# Editing a nanobody against a Leptospira helix-turn-helix protein

A helical surface that mixes exposed hydrophobic side chains with amides and glutamates poses a chemical problem: a binder must cover the greasy patches without stranding the polar groups between them. The target here, a DNA-binding helix-turn-helix protein from Leptospira borgpetersenii, presented such a surface.

Target sequence: MGKESAQARKSITSSLNVNEVVQNIKDLLEKKKVFLQKSLKEENIAKELGLNLHQLSEIVNVEFGNNFPSLINQYRIEEAKKLLLDHPEKTTSEIGSRAGFSSKSTFYMEFKKFTGTNPNAYRRKKLKSEAAFNKNI

Starting nanobody: EVQLVESGGGVVQPGGSLRLSCAASGSIFGLNVMAWYRQAPGKQRELVALITGSGIIKSADSVKGRFTISRVNAKDTVYLQMNSLRPEDTALYYCYMRYFTPGSWKEYWGQGTLVTVSS

Computed backbone of the complex, before any changes:
């Protein structure tokens, strides 16, 4: 198989390059932070990526291990972890809203699901650890 | 570190059944896919079946209708029910997990459990 055959095979068989789609999803999440939009819809992301909803849903499930809402909430929780420390003066409820959650109860539930603890305890522990480190220096 | 521990392999006659199980240990706070792979002597490792956290299942054509994958998310445990076993199902069966958190992809393999189908 020459170079022409390999490219022809790619053209015939590659209606989807899964690795490229995964990277595009990561760019939307990590670079553009689309997860901050409280009204984010999977169908709009699929359209932006040139996919139908079925294609996006399958890729997210198989490659990321769960459905689109779970993936979005995971990125929202990672943002909330950062915001909890960067803004110690803000309430944990306010941090949840800034991270893209439209419901306080959903934020607290998802935070525990992805971190094993609640937002207040997380902030307290991390700020205490930072203070202890500074004292030892 | 995540560890995968398989069990349930053994020797069985053609037409028989076995149930494999695999438990993931360690603190897992992310999204994961769990799967079973197998490798027969002299052959490449192949996917048998996978299951996502939401329950999406994909299976190899060679096992459809005979093997059923399932999981208990609360225990991070995956099962493979193998029915109507054939001599060509003889292989070392590996548990697999792909684990995602933002910024990180990790893969874990079990040590394998041997399934022998012979008369």
């Amino acid at each position: 198989m020459g170079k022409e055959s390999a490219q022809a095979r790619k053209s015939i068989t590659s209606s989807l390059n899964v690795n490229e789609v995964v990277q595009n999803i990561k760019d939307l999440l990590e670079k553009k932070k689309v997860f901050l939009q409280k009204s984010l819809k999977e169908e709009n992301i699929a359209k932006e990526l040139g996919l139908n909803l079925h294609q996006l849903s399958e890729i997210v499930n198989v490659e990321f291990g769960n459905n689109f809402p779970s993936l979005i909430n995971q990125y929202r929780i990672e943002e909330a972890k950062k915001l909890l420390l960067d803004h110690p003066e803000k309430t944990t409820s306010e941090i949840g809203s800034r991270a893209g959650f439209s419901s306080k109860s959903t934020f607290y539930m998802e935070f525990k699901k992805f971190t094993g603890t609640n937002p207040n305890a997380y902030r307290r522990k991390k700020l205490k650890s930072e203070a202890a480190f500074n004292k030892n220096i | 570190e995540v560890q995968l521990v398989e069990s349930g392999g053994g020797v069985v006659q053609p037409g028989g059944s076995l149930r494999l199980s695999c438990a993931a240990s360690g603190s897992i706070f992310g999204l994961n896919v769990m799967a079973w792979y197998r490798q027969a002597p002299g052959k490449q490792r192949e996917l048998v079946a996978l299951i996502t956290g939401s329950g999406i299942i994909k299976s190899a054509d060679s096992v459809k209708g005979r093997f059923t994958i399932s999981r208990v998310n609360a225990k991070d445990t995956v099962y493979l029910q193998m029915n109507s076993l054939r001599p060509e199902d003889t292989a070392l069966y590996y548990c697999y997990m792909r684990y995602f958190t933002p910024g990180s992809w990790k893969e874990y393999w079990g040590q394998g459990t041997l399934v022998t189908v012979s008369s």

All structures and outcomes described here were computed, and none was measured. Numbering is sequential along each chain and follows no antibody scheme. Each variant edited the current lead, initially the starting nanobody.

## Leu31 to Phe, Thr52 to Tyr, Pro102 to Arg

In the binder's CDR1 loop, Leu31 lay against target Phe64, Leu71, Phe114 and their neighbors. Thr52 in CDR2 touched target Asn61, and Pro102 in CDR3 met target Gln74, Tyr75 and Glu78. With these edits, predicted affinity fell sharply. No reliable pose emerged, possibly because the larger side chains crowded the interface.

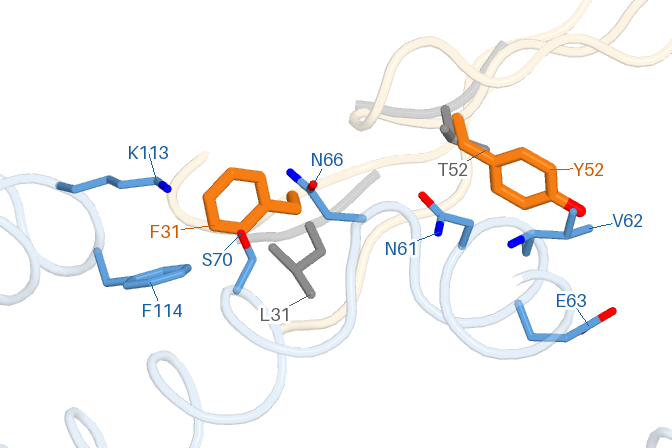
Leu31 to Phe and Thr52 to Tyr are overlaid on the earlier pose, with old side chains gray, new ones orange, and target residues, including Asn61 and Phe114, blue. Here and below, any dashes link polar atoms that lie close in one sampled model; the text goes by what most predictions agree on, which may be fewer bonds.

## Phe29 to Leu, Lys58 to Glu, Phe100 to Val

Phe29 in CDR1 covered target Phe114, Thr115 and Gly116. Lys58 in CDR2 touched target Val62 and formed a salt bridge with target Glu58. Phe100 in CDR3 contacted target Phe64, Leu71 and Tyr75. The variant was predicted to bind more strongly and became the current lead.

Leu29 retained target Phe114 and Thr115, while Val100 kept target Phe64 and a backbone hydrogen bond to Gln74. Binder Leu31 lost target Phe64 but gained a backbone bond to Gln74. The binder's Gly103 backbone bonded to target Glu30, and its Trp105 reached target Val22. Smaller side chains may have let the loops settle, outweighing repulsion between binder Glu58 and target Glu58, although no edit was isolated.

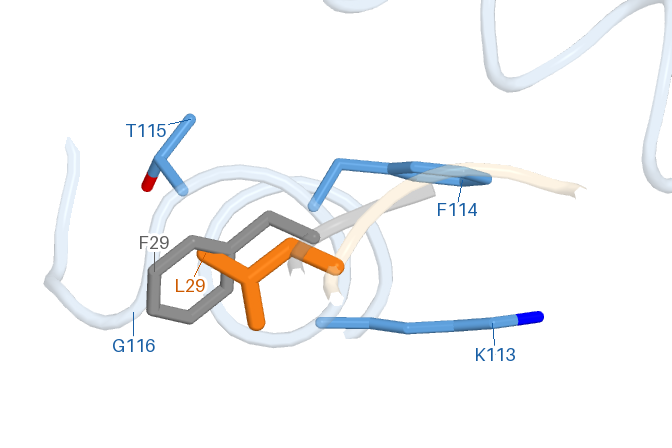
Phe29 to Leu is shown beside target Phe114, Thr115 and Gly116.

## Thr52 to Asp, Gly53 to Ser, Ser54 to Gly

In CDR2, Thr52 touched target Gly65, Gly53 bonded to that residue backbone to backbone, and Ser54 hydrogen-bonded to target Asn61. The modelled interaction suffered greatly. The binder could not be placed with confidence, perhaps because the edits reshaped this turn and removed the hydroxyl serving target Asn61.

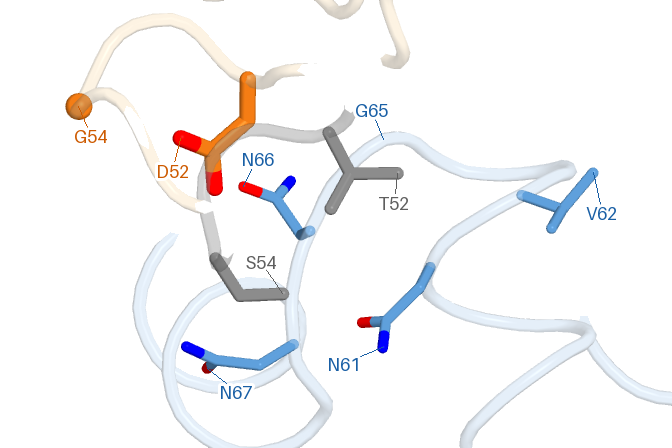
Thr52 to Asp and Ser54 to Gly appear with target Asn61 and Gly65.

## Leu29 to Phe, Leu31 to Ile, Trp105 to Ile

Both leucines touched target Phe114, while Trp105 in CDR3 spanned target Val22, Lys26, Glu63 and Phe64. In models of the complex, the variant bound far less favorably than the current lead and had no dependable pose. Phe29 had been tolerated initially, so suspicion fell more on the β-branched Ile31 or the lost indole ring.

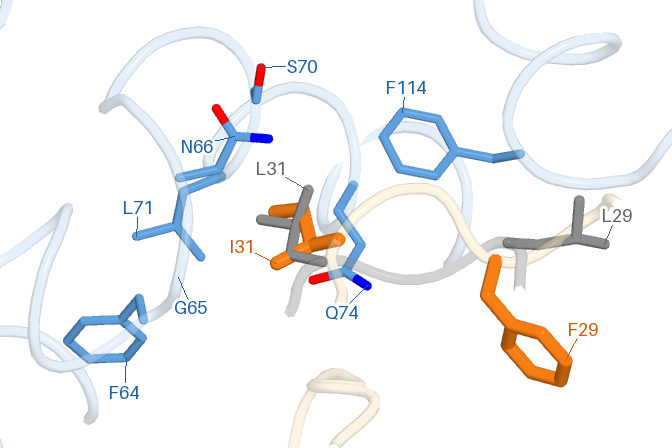
Leu31 to Ile and Leu29 to Phe appear with target Leu71 and Phe114.

## Val33 to Gly, Thr52 to Tyr, Val100 to Tyr

Val33 in CDR1 grazed target Asn61, Val62 and Gly65. Thr52 met target Gly65, and Val100 met target Phe64. The predicted interface was far worse than that of the current lead. Its contacts were unresolved, though Tyr52 had now featured in two setbacks.

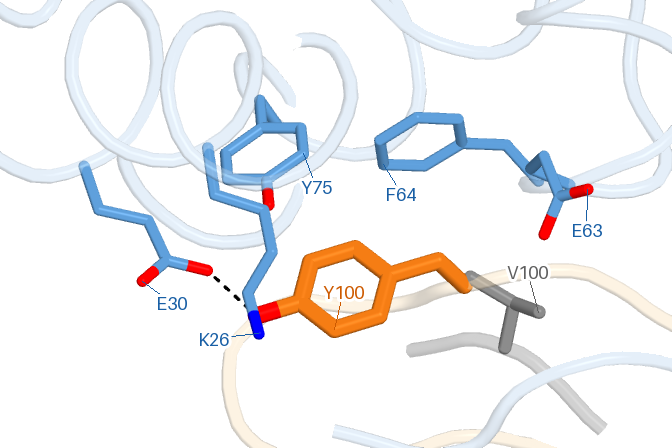
Val100 to Tyr is shown near target Phe64 and Tyr75.

## Leu50 to Ile, Val100 to Phe, Pro102 to Ala

Leu50 in CDR2 touched target Arg9, Val100 met target Phe64, and Pro102 rested on the target helix bearing Tyr75. Once the binder carried these edits, its expected affinity dropped steeply, with no clear binding mode. Losing proline's rigid ring may have loosened CDR3.

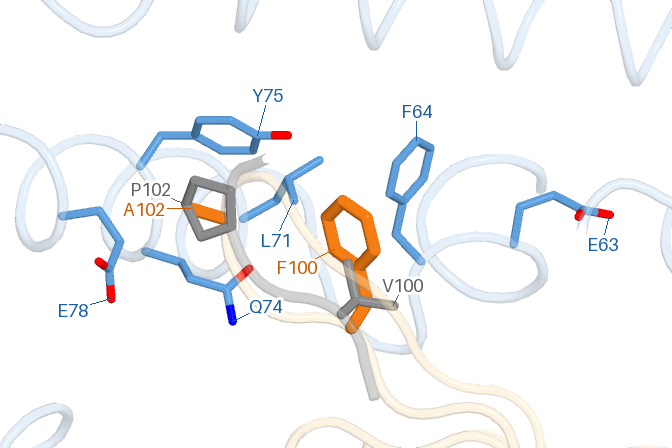
Val100 to Phe and Pro102 to Ala appear with target Phe64 and Tyr75.

## Asn32 to Gly, Leu50 to Pro, Gly53 to Lys

Asn32 in CDR1 brushed target Gly65, the backbone partner of binder Gly53, and Leu50 contacted target Arg9. By prediction, this variant bound much less strongly. Its placement was uncertain, but proline could have distorted the strand entering CDR2, and lysine could have hindered close backbone pairing.

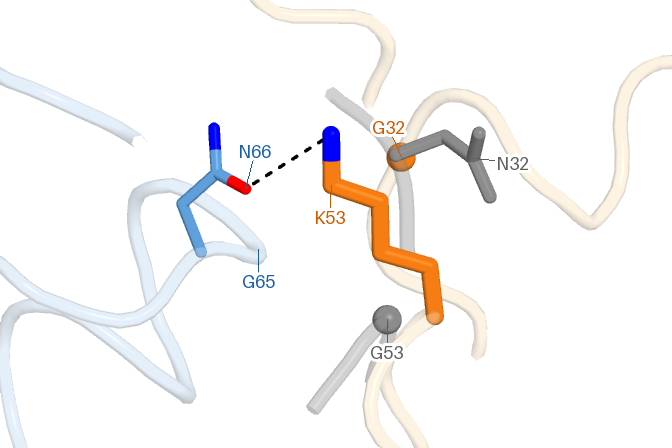
Gly53 to Lys and Asn32 to Gly appear with target Gly65 and Asn66.

## Leu29 to Gly, Leu31 to Ile, Gly53 to Asn

The leucines covered the patch around target Phe114, and Gly53 paired with target Gly65. The computed interaction suffered.

Neither Gly29 nor Ile31 held a persistent contact, and Asn53 only skimmed target Gly65. Hydrogen bonds from Ser54 to target Asn61 and from Val100 to target Gln74 disappeared. New contacts, including a bond from Asn32 to the target Phe64 backbone, apparently did not compensate.

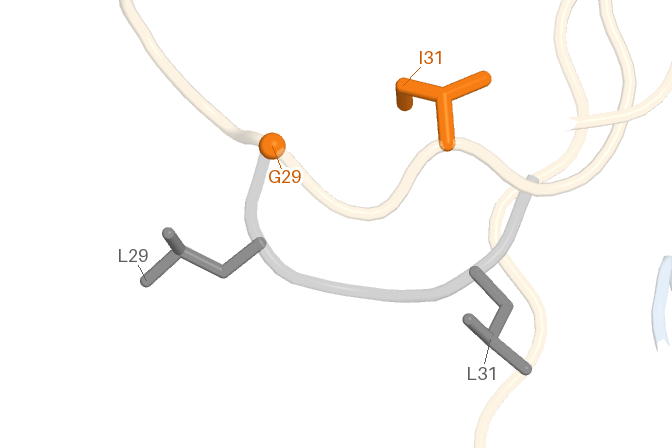
Leu31 to Ile and Leu29 to Gly are shown with the earlier binder overlaid on the new pose.

## Ile56 to Leu, Pro102 to Gly, Glu107 to Thr

Ile56 in CDR2 leaned on target Asn61, and Pro102 on target Gln74, Tyr75 and Glu78. Glu107 in CDR3 scarcely reached target Gly2. The modelled variant bound far less favorably than the current lead. No trustworthy pose was found, again consistent with a need for proline's packing or stiffness.

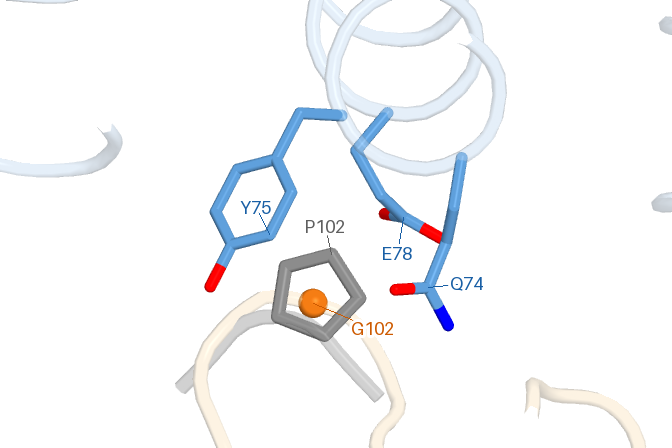
Pro102 to Gly is shown beside target Gln74, Tyr75 and Glu78.

## Arg98 to Asn, Gly103 to Tyr, Trp105 to Ile

In CDR3, Arg98 formed a salt bridge with target Glu63, Gly103 bonded to target Glu30, and Trp105 covered target Val22 and Phe64. The computed interface was much poorer than the current lead's, and its geometry was undefined. Lost charge pairing, lost aromatic surface or crowding at binder position 103 could each have contributed.

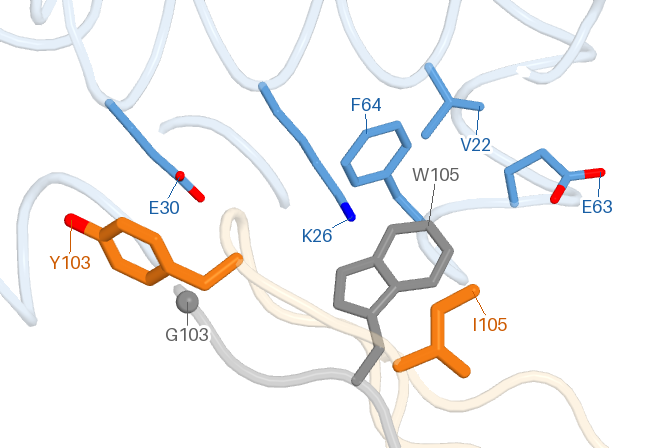
Gly103 to Tyr and Trp105 to Ile are overlaid on the earlier pose near target Glu30 and Phe64.

## Val33 to Tyr, Thr101 to Ser, Trp105 to Asp

Val33 made glancing contact around target Val62, as did Thr101 in CDR3 with target Gln74. Trp105 lay across target Glu63 and Phe64. These edits lowered predicted affinity drastically and left no credible pose. Aspartate plausibly suited neither the hydrophobic patch nor the adjoining glutamate.

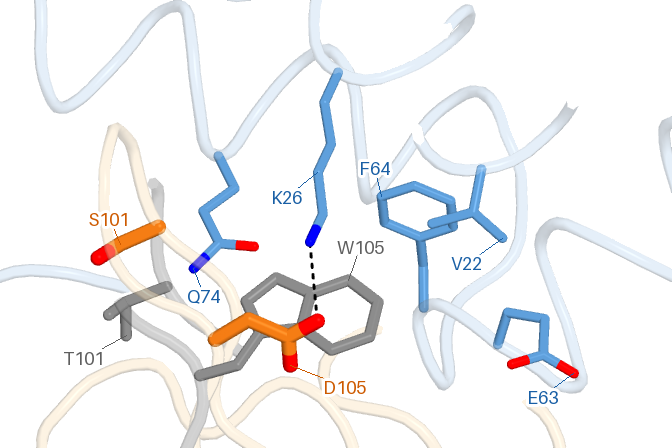
Trp105 to Asp and Thr101 to Ser appear with target Glu63, Phe64 and Gln74.

## Thr52 to Lys, Ile56 to Ser, Glu107 to Asp

Thr52 and Ile56 sat against target Gly65 and Asn61, respectively, while Glu107 grazed target Gly2. The variant was expected to bind far more weakly. Without a firm pose, crowding by lysine and reduced packing by serine remained conjectures.

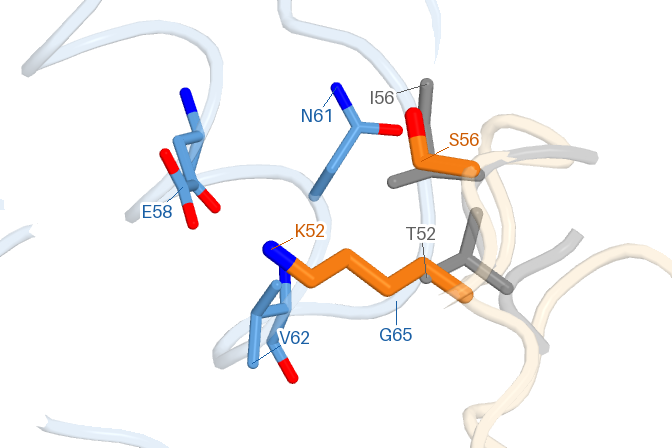
Thr52 to Lys and Ile56 to Ser are overlaid on the earlier pose near target Asn61 and Gly65.

## Thr52 to Glu, Trp105 to Tyr, Glu107 to Lys

Thr52 adjoined target Gly65, Trp105 covered the patch around target Phe64, and Glu107 lightly touched target Gly2. The predicted interaction suffered severely, and no arrangement was convincing. Every replacement of Thr52 had accompanied a large loss, whatever its charge, suggesting limited room there.

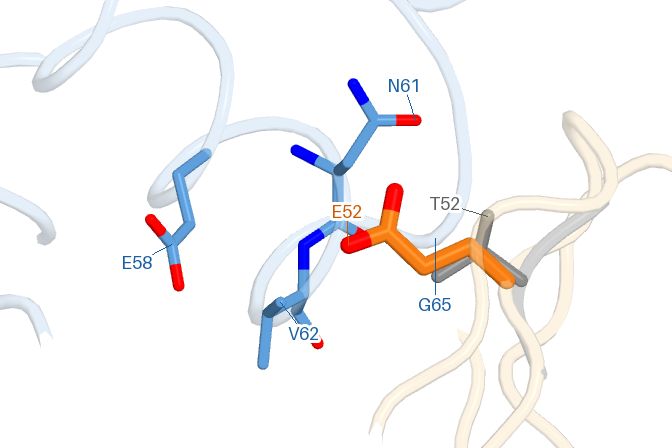
Thr52 to Glu is overlaid on the earlier pose near target Glu58, Asn61 and Gly65.

## Leu50 to Phe, Arg98 to Val, Pro102 to Met

Leu50 touched target Arg9, Arg98 bonded to target Glu63 and the Val62 backbone, and Pro102 rested against target Tyr75. In the computed complex, binding was much less favorable than for the current lead. The pose was indeterminate, and losing the salt bridge or the proline ring may have been enough.

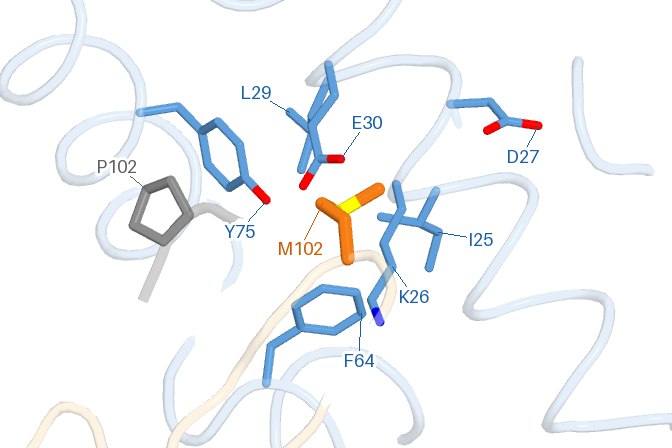
Pro102 to Met is overlaid on the earlier pose near target Lys26, Glu30 and Tyr75.

## Leu50 to Phe, Ser54 to Thr, Ile56 to Gln

Leu50 contacted target Arg9. Ser54 hydrogen-bonded to target Asn61 and touched Asn66, while Ile56 simply leaned on target Asn61. The predicted interface was better than that of the current lead, and all three edits were kept.

Phe50 lay against target Val62. Thr54 preserved the hydrogen bond and added packing against target Asn61 and Asn67. Gln56 hydrogen-bonded to target Glu58 and Asn61, and the unchanged Thr52 also bonded to target Asn61. This richer polar network probably helped, although the edits were not separated. Phe50's presence here suggested that the preceding variant had suffered from its CDR3 edits.

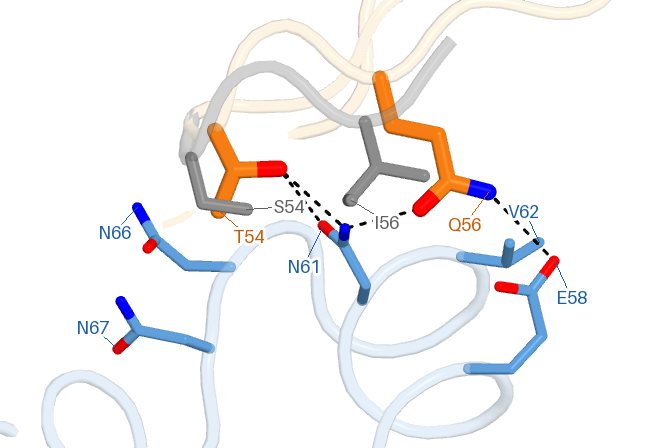
Ser54 to Thr and Ile56 to Gln appear with target Glu58, Asn61 and Asn67.

## What the predictions favored

The best design combined Phe29 to Leu, Leu50 to Phe, Ser54 to Thr, Ile56 to Gln, Lys58 to Glu and Phe100 to Val. It had a confidently modelled interface and was predicted to bind far better than the starting nanobody.

Final sequence: EVQLVESGGGVVQPGGSLRLSCAASGSILGLNVMAWYRQAPGKQRELVAFITGTGQIESADSVKGRFTISRVNAKDTVYLQMNSLRPEDTALYYCYMRYVTPGSWKEYWGQGTLVTVSS

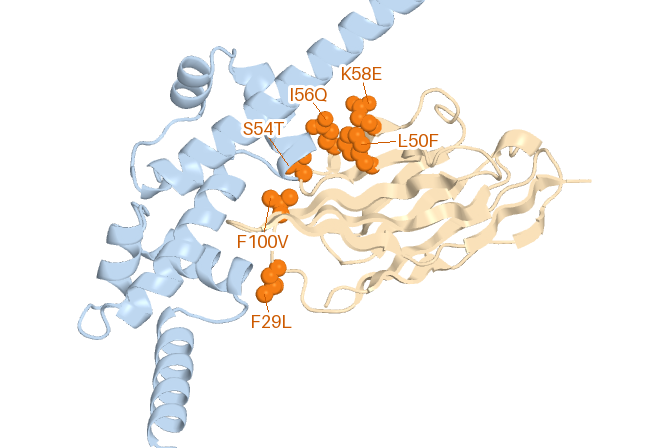
The final complex shows the target in pale blue and the binder in pale orange, with side chains changed from the start as orange spheres.

Because edits came in groups, preferences at single positions remained inferences. The predictions favored binder leucines at 29 and 31 around target Phe114. In CDR2, they favored hydrophobic Phe50 on target Val62, Gly53 against the target backbone, and neutral hydrogen-bonding side chains at 52, 54 and 56 around target Asn61. In CDR3, they favored cationic Arg98 opposite target Glu63, compact Val100 and broad Trp105 on target Phe64, rigid Pro102 on target Tyr75, and Gly103 beside target Glu30.

They disfavored binders that put bulk or charge at position 52, gave Gly53 a side chain, or replaced Leu31, Arg98, Pro102 or Trp105.